Scientist: The target is the pyridoxamine 5'-phosphate oxidase N-terminal domain-containing protein from Salibacterium salarium.

Target sequence: MANKIETSLSNELLTLLRQERYVSLSTVDHETDAPSVSAISWLYALDQDTIRFSVESRSSILDNLKKNDNLVITFIGNGSTYAISGRGVILSEEIENMPIKLALIECSVDEVKDIMFYGARMIREPEFEKMYDAEAAVKLDNQVMDAMKRASSG

Starting nanobody, numbered sequentially along the chain: QVQLVESGGGLVQAGGSLRLSCGASGTGFRIFETGWYRQASGKQRELVASIIGDSITNYADSVKGRFTISRDNAKNTVYLQMNSLKPEDTAVYYCKALVFDDNILFEYWGQGTQVTVSS

Predicted structure:
Amino acid sequence: MANKIETSLSNELLTLLRQERYVSLSTVDHETDAPSVSAISWLYALDQDTIRFSVESRSSILDNLKKNDNLVITFIGNGSTYAISGRGVILSEEIENMPIKLALIECSVDEVKDIMFYGARMIREPEFEKMYDAEAAVKLDNQVMDAMKRASSG
Amino acid sequence: QVQLVESGGGLVQAGGSLRLSCGASGTGFRIFETGWYRQASGKQRELVASIIGDSITNYADSVKGRFTISRDNAKNTVYLQMNSLKPEDTAVYYCKALVFDDNILFEYWGQGTQVTVSS
């Protein structure tokens, strides 16, 4: 089956990206112009064209996006591997009323591509666990997700 | 890097109170999470209380209602207020911090402080 290229999230991918999950975020390093990759999990798809994510407010990701707003979100799911290309806008460098200092970025989706190599499918998704208290992690994750859902668009 | 120093341990009679302090020192760091852990002789180290930032707290069932974790951001210090102490609270208490370095969390431990509760 040929890999599909779309300009927005399918309903299935929208559903997948409305739960916290491991993703890779690629940005352009603001000093070297080289690819820069970070793993993040605080990400939420508002709709088929809009994804929000949060990073620590001193993250180099913010400097990267200020210079070059192109980004790619890569994740494993739905039996495959996907790349979402888009443009990131910093909605807030510090979200108010949060227990830690987090920035909020809104990504406009330009392209959604199934990038799985020919003749293969993913039979298992990556799993992760927080290295800090699990009950505290649930509380924090809920607050971050709520903030991303409720923030006004710029 | 970050150094953690615990203080406030000691000997106390059952029903008494102690306040432990965990002072963090270093430059250019932001603490994501601080936890108090304890290890009684012959037992595994266990979580007692944790705080993310300055507001999200969690407690082990055995200490709920008796212990309170808090943070003073001005002093970079996390406290554990221990009330209604019982002999079974006797342990070495350790402070642990998870510290941001870009998108990576690094774990740091203090040296521990002894708490002994006599009956």

Colleague: All the structures and binding effects here are computed, not measured.

Scientist: The first round puts tyrosine in place of the binder's Ser50, a CDR2 residue that only grazes the target's Asp133 and Ala136. How does that change binding?

Colleague: It's predicted to erode binding, so the starting design remains the parent, the best so far on which each swap is made. No reliable pose emerges. The ring may need more room than serine occupies.

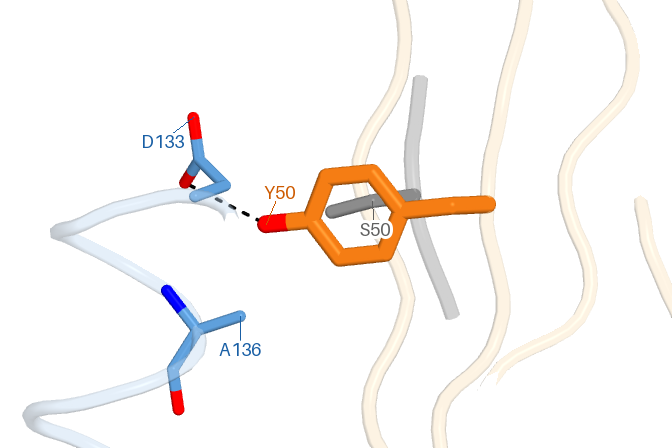
Tyrosine (orange) in place of Ser50 (gray), with the target's Asp133 and Ala136 (blue). The close-ups each come from a single predicted structure, whose polar contacts are dashed; the text goes by what most predictions agree on, which may be fewer bonds.

Scientist: The binder's Gly53, also in CDR2, just brushes the target's loop at Pro99 and Ile100. Rate tryptophan there as positive, negative or null for affinity.

Colleague: Negative, by the prediction, and we drop it. The binding pose becomes uncertain, possibly because the largest side chain can't fit where there was none.

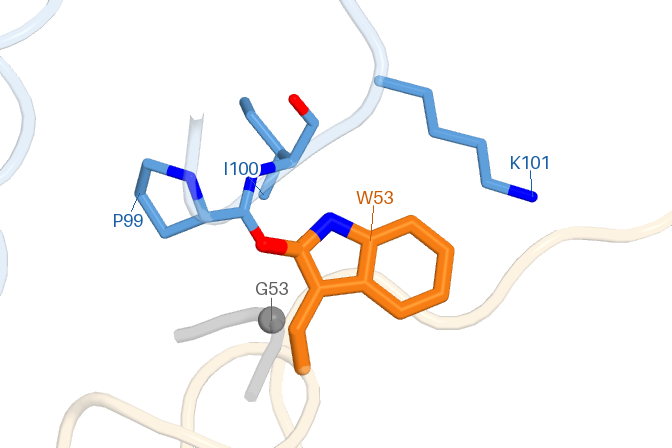
Tryptophan in place of Gly53, with the target's Pro99, Ile100 and Lys101.

Scientist: Does proline in place of that same Gly53 improve binding?

Colleague: No, it makes predicted binding far worse, so glycine stays. Again there's no trustworthy pose. Proline restricts the backbone, and this loop may need a shape that glycine permits.

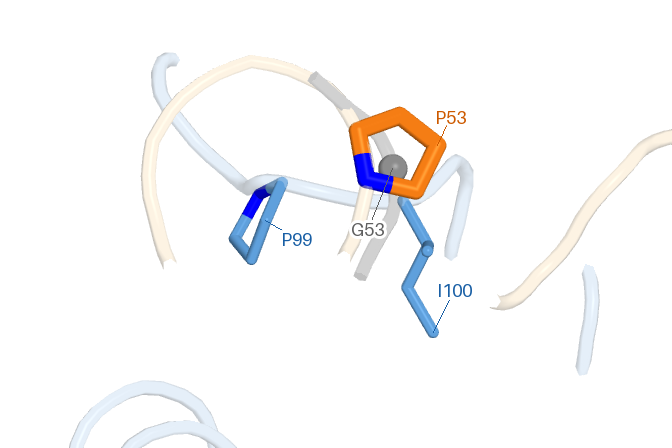
Proline in place of Gly53, with the target's Pro99 and Ile100.

Scientist: Ser55 in CDR2 has only glancing contact with the target's Pro99. Would alanine in its place tighten or loosen the grip?

Colleague: Neither, the prediction suggests, so the parent stands. Alanine rests against Pro99 and the binder's Arg30 gains packing with the target's Glu56, but the binder's Asn58 loses its hydrogen bond to Glu135. These small changes may cancel.

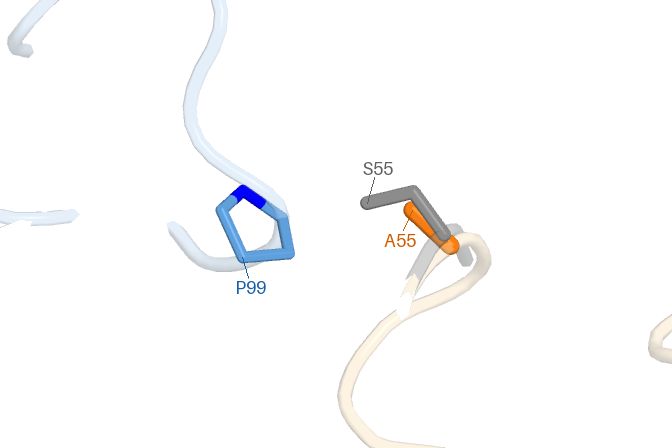
Alanine in place of Ser55, with the target's Pro99.

Scientist: Ile56 in CDR2 nestles against the target's Pro99 and a helix bearing Ala136, Lys139, Leu140 and Gln143. What does threonine in its place do?

Colleague: It's expected to erode binding severely, and we keep isoleucine. No dependable pose forms. Threonine is smaller and more polar, so it probably covers this largely greasy patch poorly.

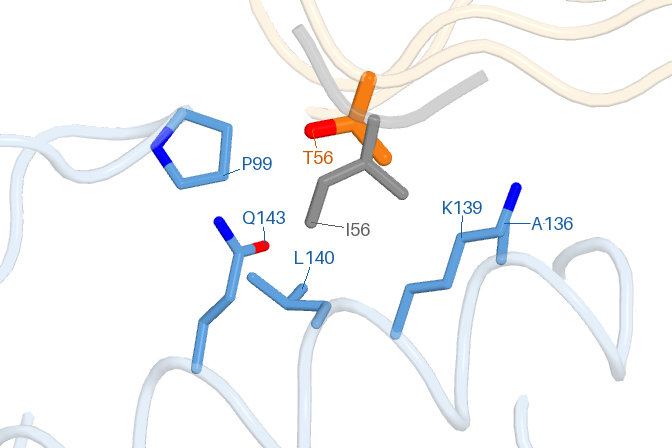
Threonine in place of Ile56, with the target's Pro99, Ala136, Lys139, Leu140 and Gln143.

Scientist: Next door, the binder's Thr57 makes a backbone hydrogen bond to the target's Lys139. How do you rate serine in its place?

Colleague: Null for predicted affinity, and the parent is unchanged. Serine makes the same bond, which presumably has no need of threonine's methyl group.

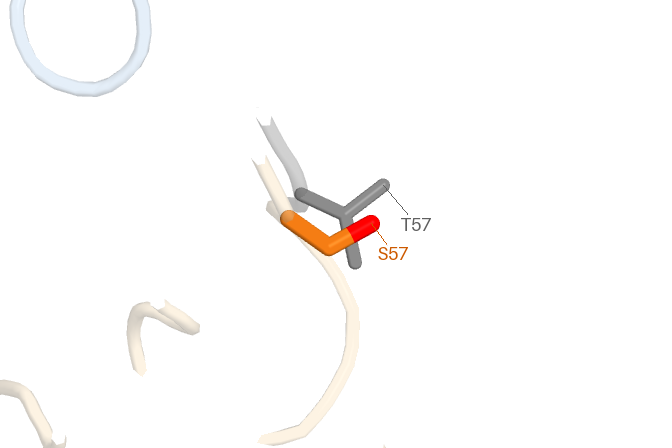
Serine in place of Thr57, with no target residue close enough to be drawn.

Scientist: Back to the binder's Ser50, lightly touching the target's Asp133 and Ala136. Does tryptophan there improve binding?

Colleague: No, computed binding gets worse, so serine stays. As with tyrosine, the pose is unreliable, which again suggests limited space.

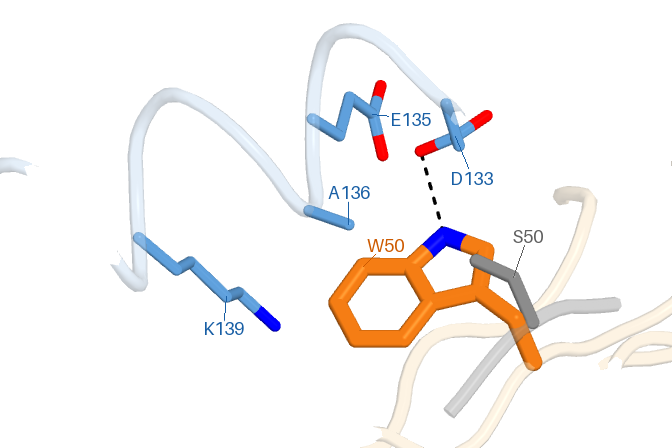
Tryptophan in place of Ser50, with the target's Asp133, Glu135, Ala136 and Lys139.

Scientist: Gly28 in CDR1 skims the target's Arg58. Would aspartate in its place tighten or loosen the grip?

Colleague: Tighten it, in the prediction, and this becomes the new parent. Asp28 forms a salt bridge with Arg58. The likely gain is a negative partner for a positive loop residue that glycine could offer little.

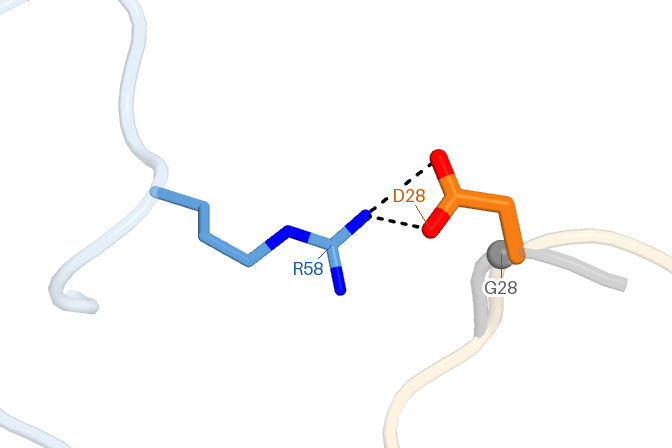
Aspartate in place of Gly28, with the target's Arg58.

Scientist: On that parent, how does phenylalanine in place of Ser50, beside the target's Asp133 and Ala136, change binding?

Colleague: It erodes predicted binding and isn't kept. The ring lies against Asp133, but three binder residues lose packing on the target: Glu33 on Tyr132, Leu47 on Asp133 and Ile52 on Ala136. All three aromatics fare poorly here, probably because their bulk holds the surfaces apart.

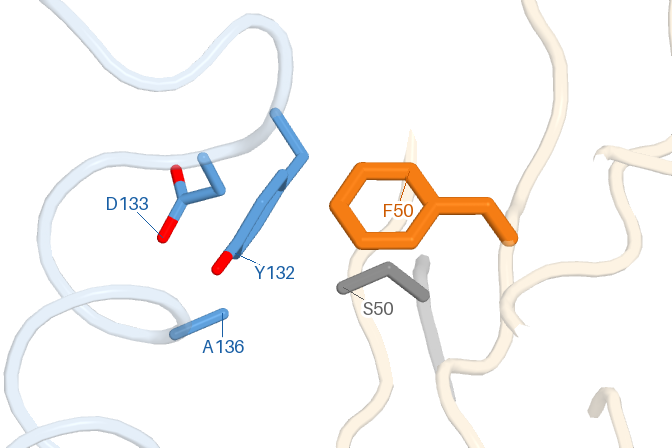
Phenylalanine in place of Ser50, with the target's Tyr132, Asp133 and Ala136.

Scientist: Glu33 in CDR1 leans on the target's Tyr132. Is methionine in its place positive, negative or null?

Colleague: Strongly positive for predicted affinity, so the parent now carries both Asp28 and Met33. Methionine still lies on Tyr132. The binder's Ser50 gains a hydrogen bond to the target's Asp133, while its Leu98 loses packing on Met131. A flexible, nonpolar side chain probably suits the ring better, and removing a negative charge near Asp133 may also help.

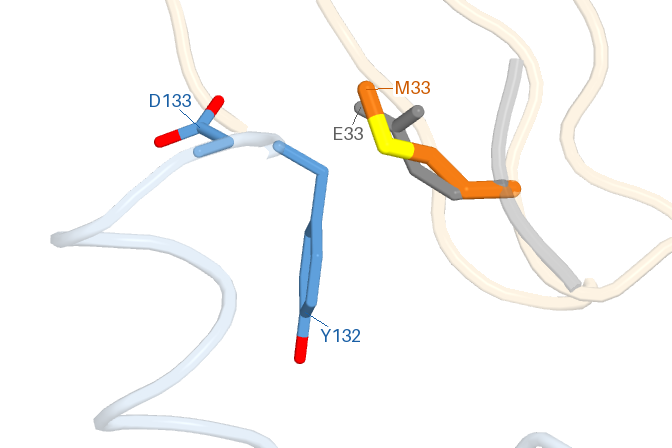
Methionine in place of Glu33, with the target's Tyr132 and Asp133.

Scientist: Phe32 in CDR1 sits against the target's Ile100, Tyr132 and Leu140. Does isoleucine in its place improve binding?

Colleague: No, predicted binding is much worse, and the parent stands. Isoleucine reaches only Ile100. The binder's Ser50 also loses its bond to Asp133, though its Arg30 gains packing on the target's Glu56. A short, branched side chain apparently can't span this hydrophobic site.

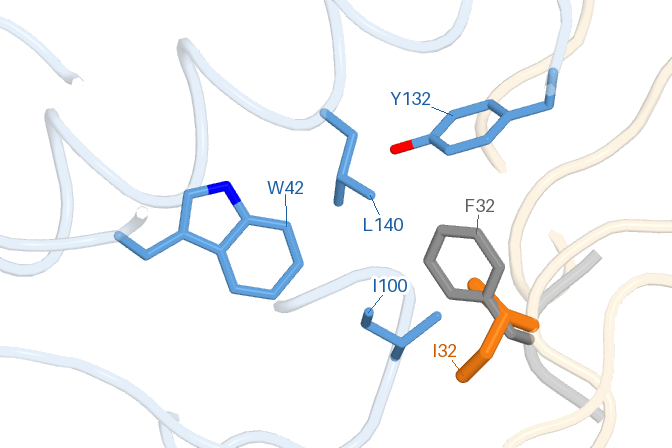
Isoleucine in place of Phe32, with the target's Trp42, Ile100, Tyr132 and Leu140.

Scientist: Would isoleucine in place of the binder's Gly53, at the edge of the target's Pro99 and Ile100, tighten or loosen the grip?

Colleague: Loosen it greatly, as modelled, so we discard it. Isoleucine does pack against both. The binder's Lys96 also gains a hydrogen bond to the backbone of the target's Met131, and Leu98 regains packing there. But the binder's Ile56 loses contact with Gln143, and its Asn103 loses a hydrogen bond to the target's Ser59. The contacts alone don't explain so large a drop. Since tryptophan and proline also hurt, glycine's tiny size or backbone freedom probably matters.

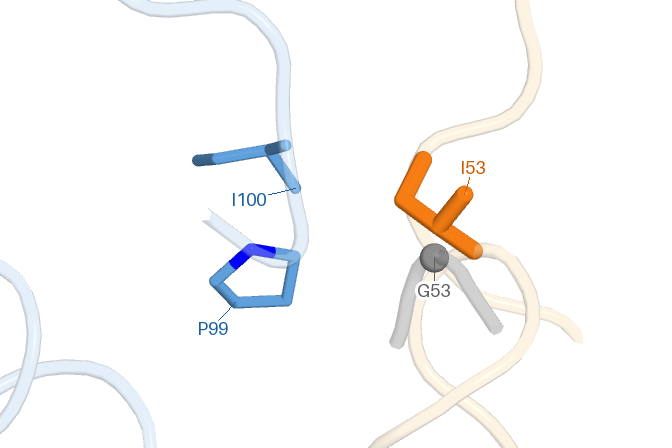
Isoleucine in place of Gly53, with the target's Pro99 and Ile100.

Scientist: What about threonine in place of the binder's Ser55, which just reaches the target's Pro99?

Colleague: It leaves predicted binding about as is, and we stay with the parent. Threonine's contact is equally faint, while the binder's Ser50 adds packing on Asp133. With alanine neutral too, this position seems tolerant of small residues.

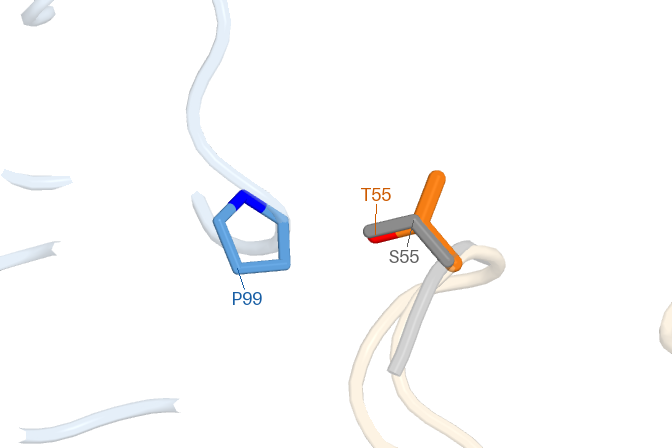
Threonine in place of Ser55, with the target's Pro99.

Scientist: Rate tyrosine in place of the binder's Phe32, amid the target's Ile100, Tyr132 and Leu140.

Colleague: Negative, going by the prediction, so it isn't carried forward. Tyrosine keeps all three contacts and adds a hydrogen bond to Tyr132. The binder's Ser50 and Phe100 gain packing on the target's Asp133 and Ile100 respectively, but Asn103 loses its bond to Ser59. Perhaps burying a hydroxyl in greasy surroundings costs more than the new bond repays.

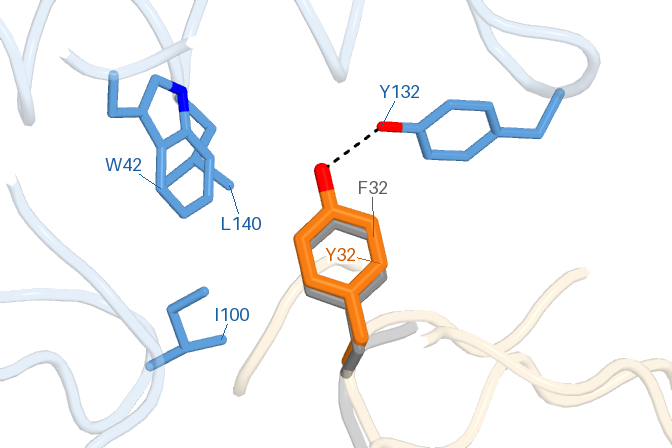
Tyrosine in place of Phe32, with the target's Trp42, Ile100, Tyr132 and Leu140.

Scientist: Does leucine in place of Phe32, facing those same three target residues, improve binding?

Colleague: No, it's predicted to make binding worse, and phenylalanine stays. Leucine holds Ile100 and Tyr132 but misses Leu140, while the binder's Ser50 and Phe100 gain the same packing as with tyrosine. It likely underfills the site, though less badly than isoleucine.

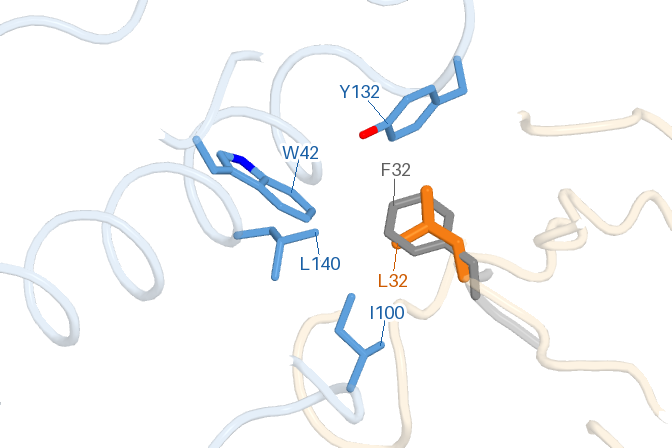
Leucine in place of Phe32, with the target's Trp42, Ile100, Tyr132 and Leu140.

Scientist: And would tryptophan in place of Phe32 tighten or loosen the grip?

Colleague: Loosen it sharply, according to the prediction, so the parent holds. Tryptophan touches all three and reaches the target's Trp42 too. The binder's Arg30 gains packing on the target's Glu56, but Asn103 loses its bond to Ser59. The bigger ring may overfill the site and displace CDR3, so touching more needn't mean fitting better.

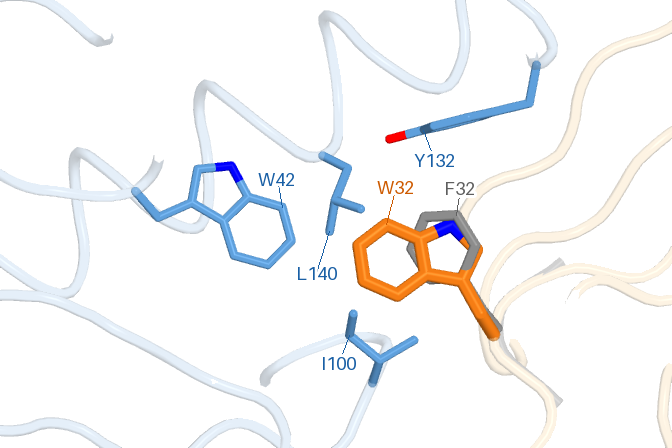
Tryptophan in place of Phe32, with the target's Trp42, Ile100, Tyr132 and Leu140.

Scientist: Arg30 in CDR1 forms a salt bridge with the target's Glu56 and lies against its Arg58 and Lys101, both also positive. How does asparagine in its place change binding?

Colleague: It erodes computed binding, and arginine stays. Asparagine only grazes Glu56 and Arg58, though the binder's Phe100 gains packing on the target's Ile100. Losing the salt bridge and the long side chain's packing seems to outweigh any relief from repulsion.

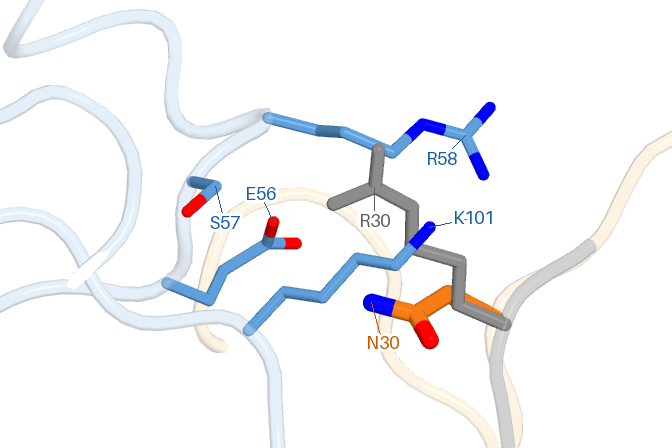
Asparagine in place of Arg30, with the target's Glu56, Ser57, Arg58 and Lys101.

Scientist: Which design comes out best overall?

Colleague: The one with aspartate in place of Gly28 and methionine in place of Glu33. It's predicted to bind far better than the start, with moderate confidence in the modelled interface.

Its sequence: QVQLVESGGGLVQAGGSLRLSCGASGTDFRIFMTGWYRQASGKQRELVASIIGDSITNYADSVKGRFTISRDNAKNTVYLQMNSLKPEDTAVYYCKALVFDDNILFEYWGQGTQVTVSS

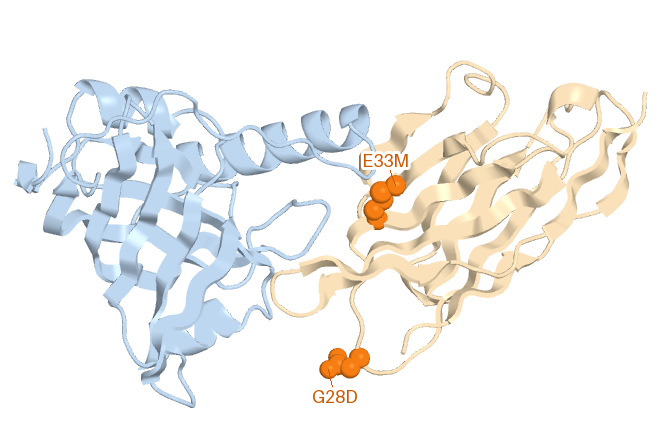
The final complex, with the target pale blue, the binder pale orange and the changed side chains, Asp28 and Met33, as orange spheres.

Scientist: So what does this target want from a binder?

Colleague: The predictions favor a well-fitted hydrophobic center. That means phenylalanine at binder position 32 against the target's Ile100, Tyr132 and Leu140, methionine rather than glutamate at 33 on Tyr132, and isoleucine at 56 between Pro99 and the helix. They also favor paired charges, with the binder's Asp28 meeting the target's Arg58 and its Arg30 meeting the target's Glu56.

The model shows further support that no swap tests. The binder's Ile52 packs on the helix, its Asn58 hydrogen bonds to Asp133, and in CDR3, Asp102 bonds to the target's Ser60 and Asn103 to Ser38 and Ser59.

Binder positions 55 and 57 appear to tolerate the small swaps tried. The predictions argue against aromatics at 50, where serine can bond to Asp133, and against replacing Gly53, putting a smaller polar residue at 56 or 30, or making Phe32 smaller, larger or more polar.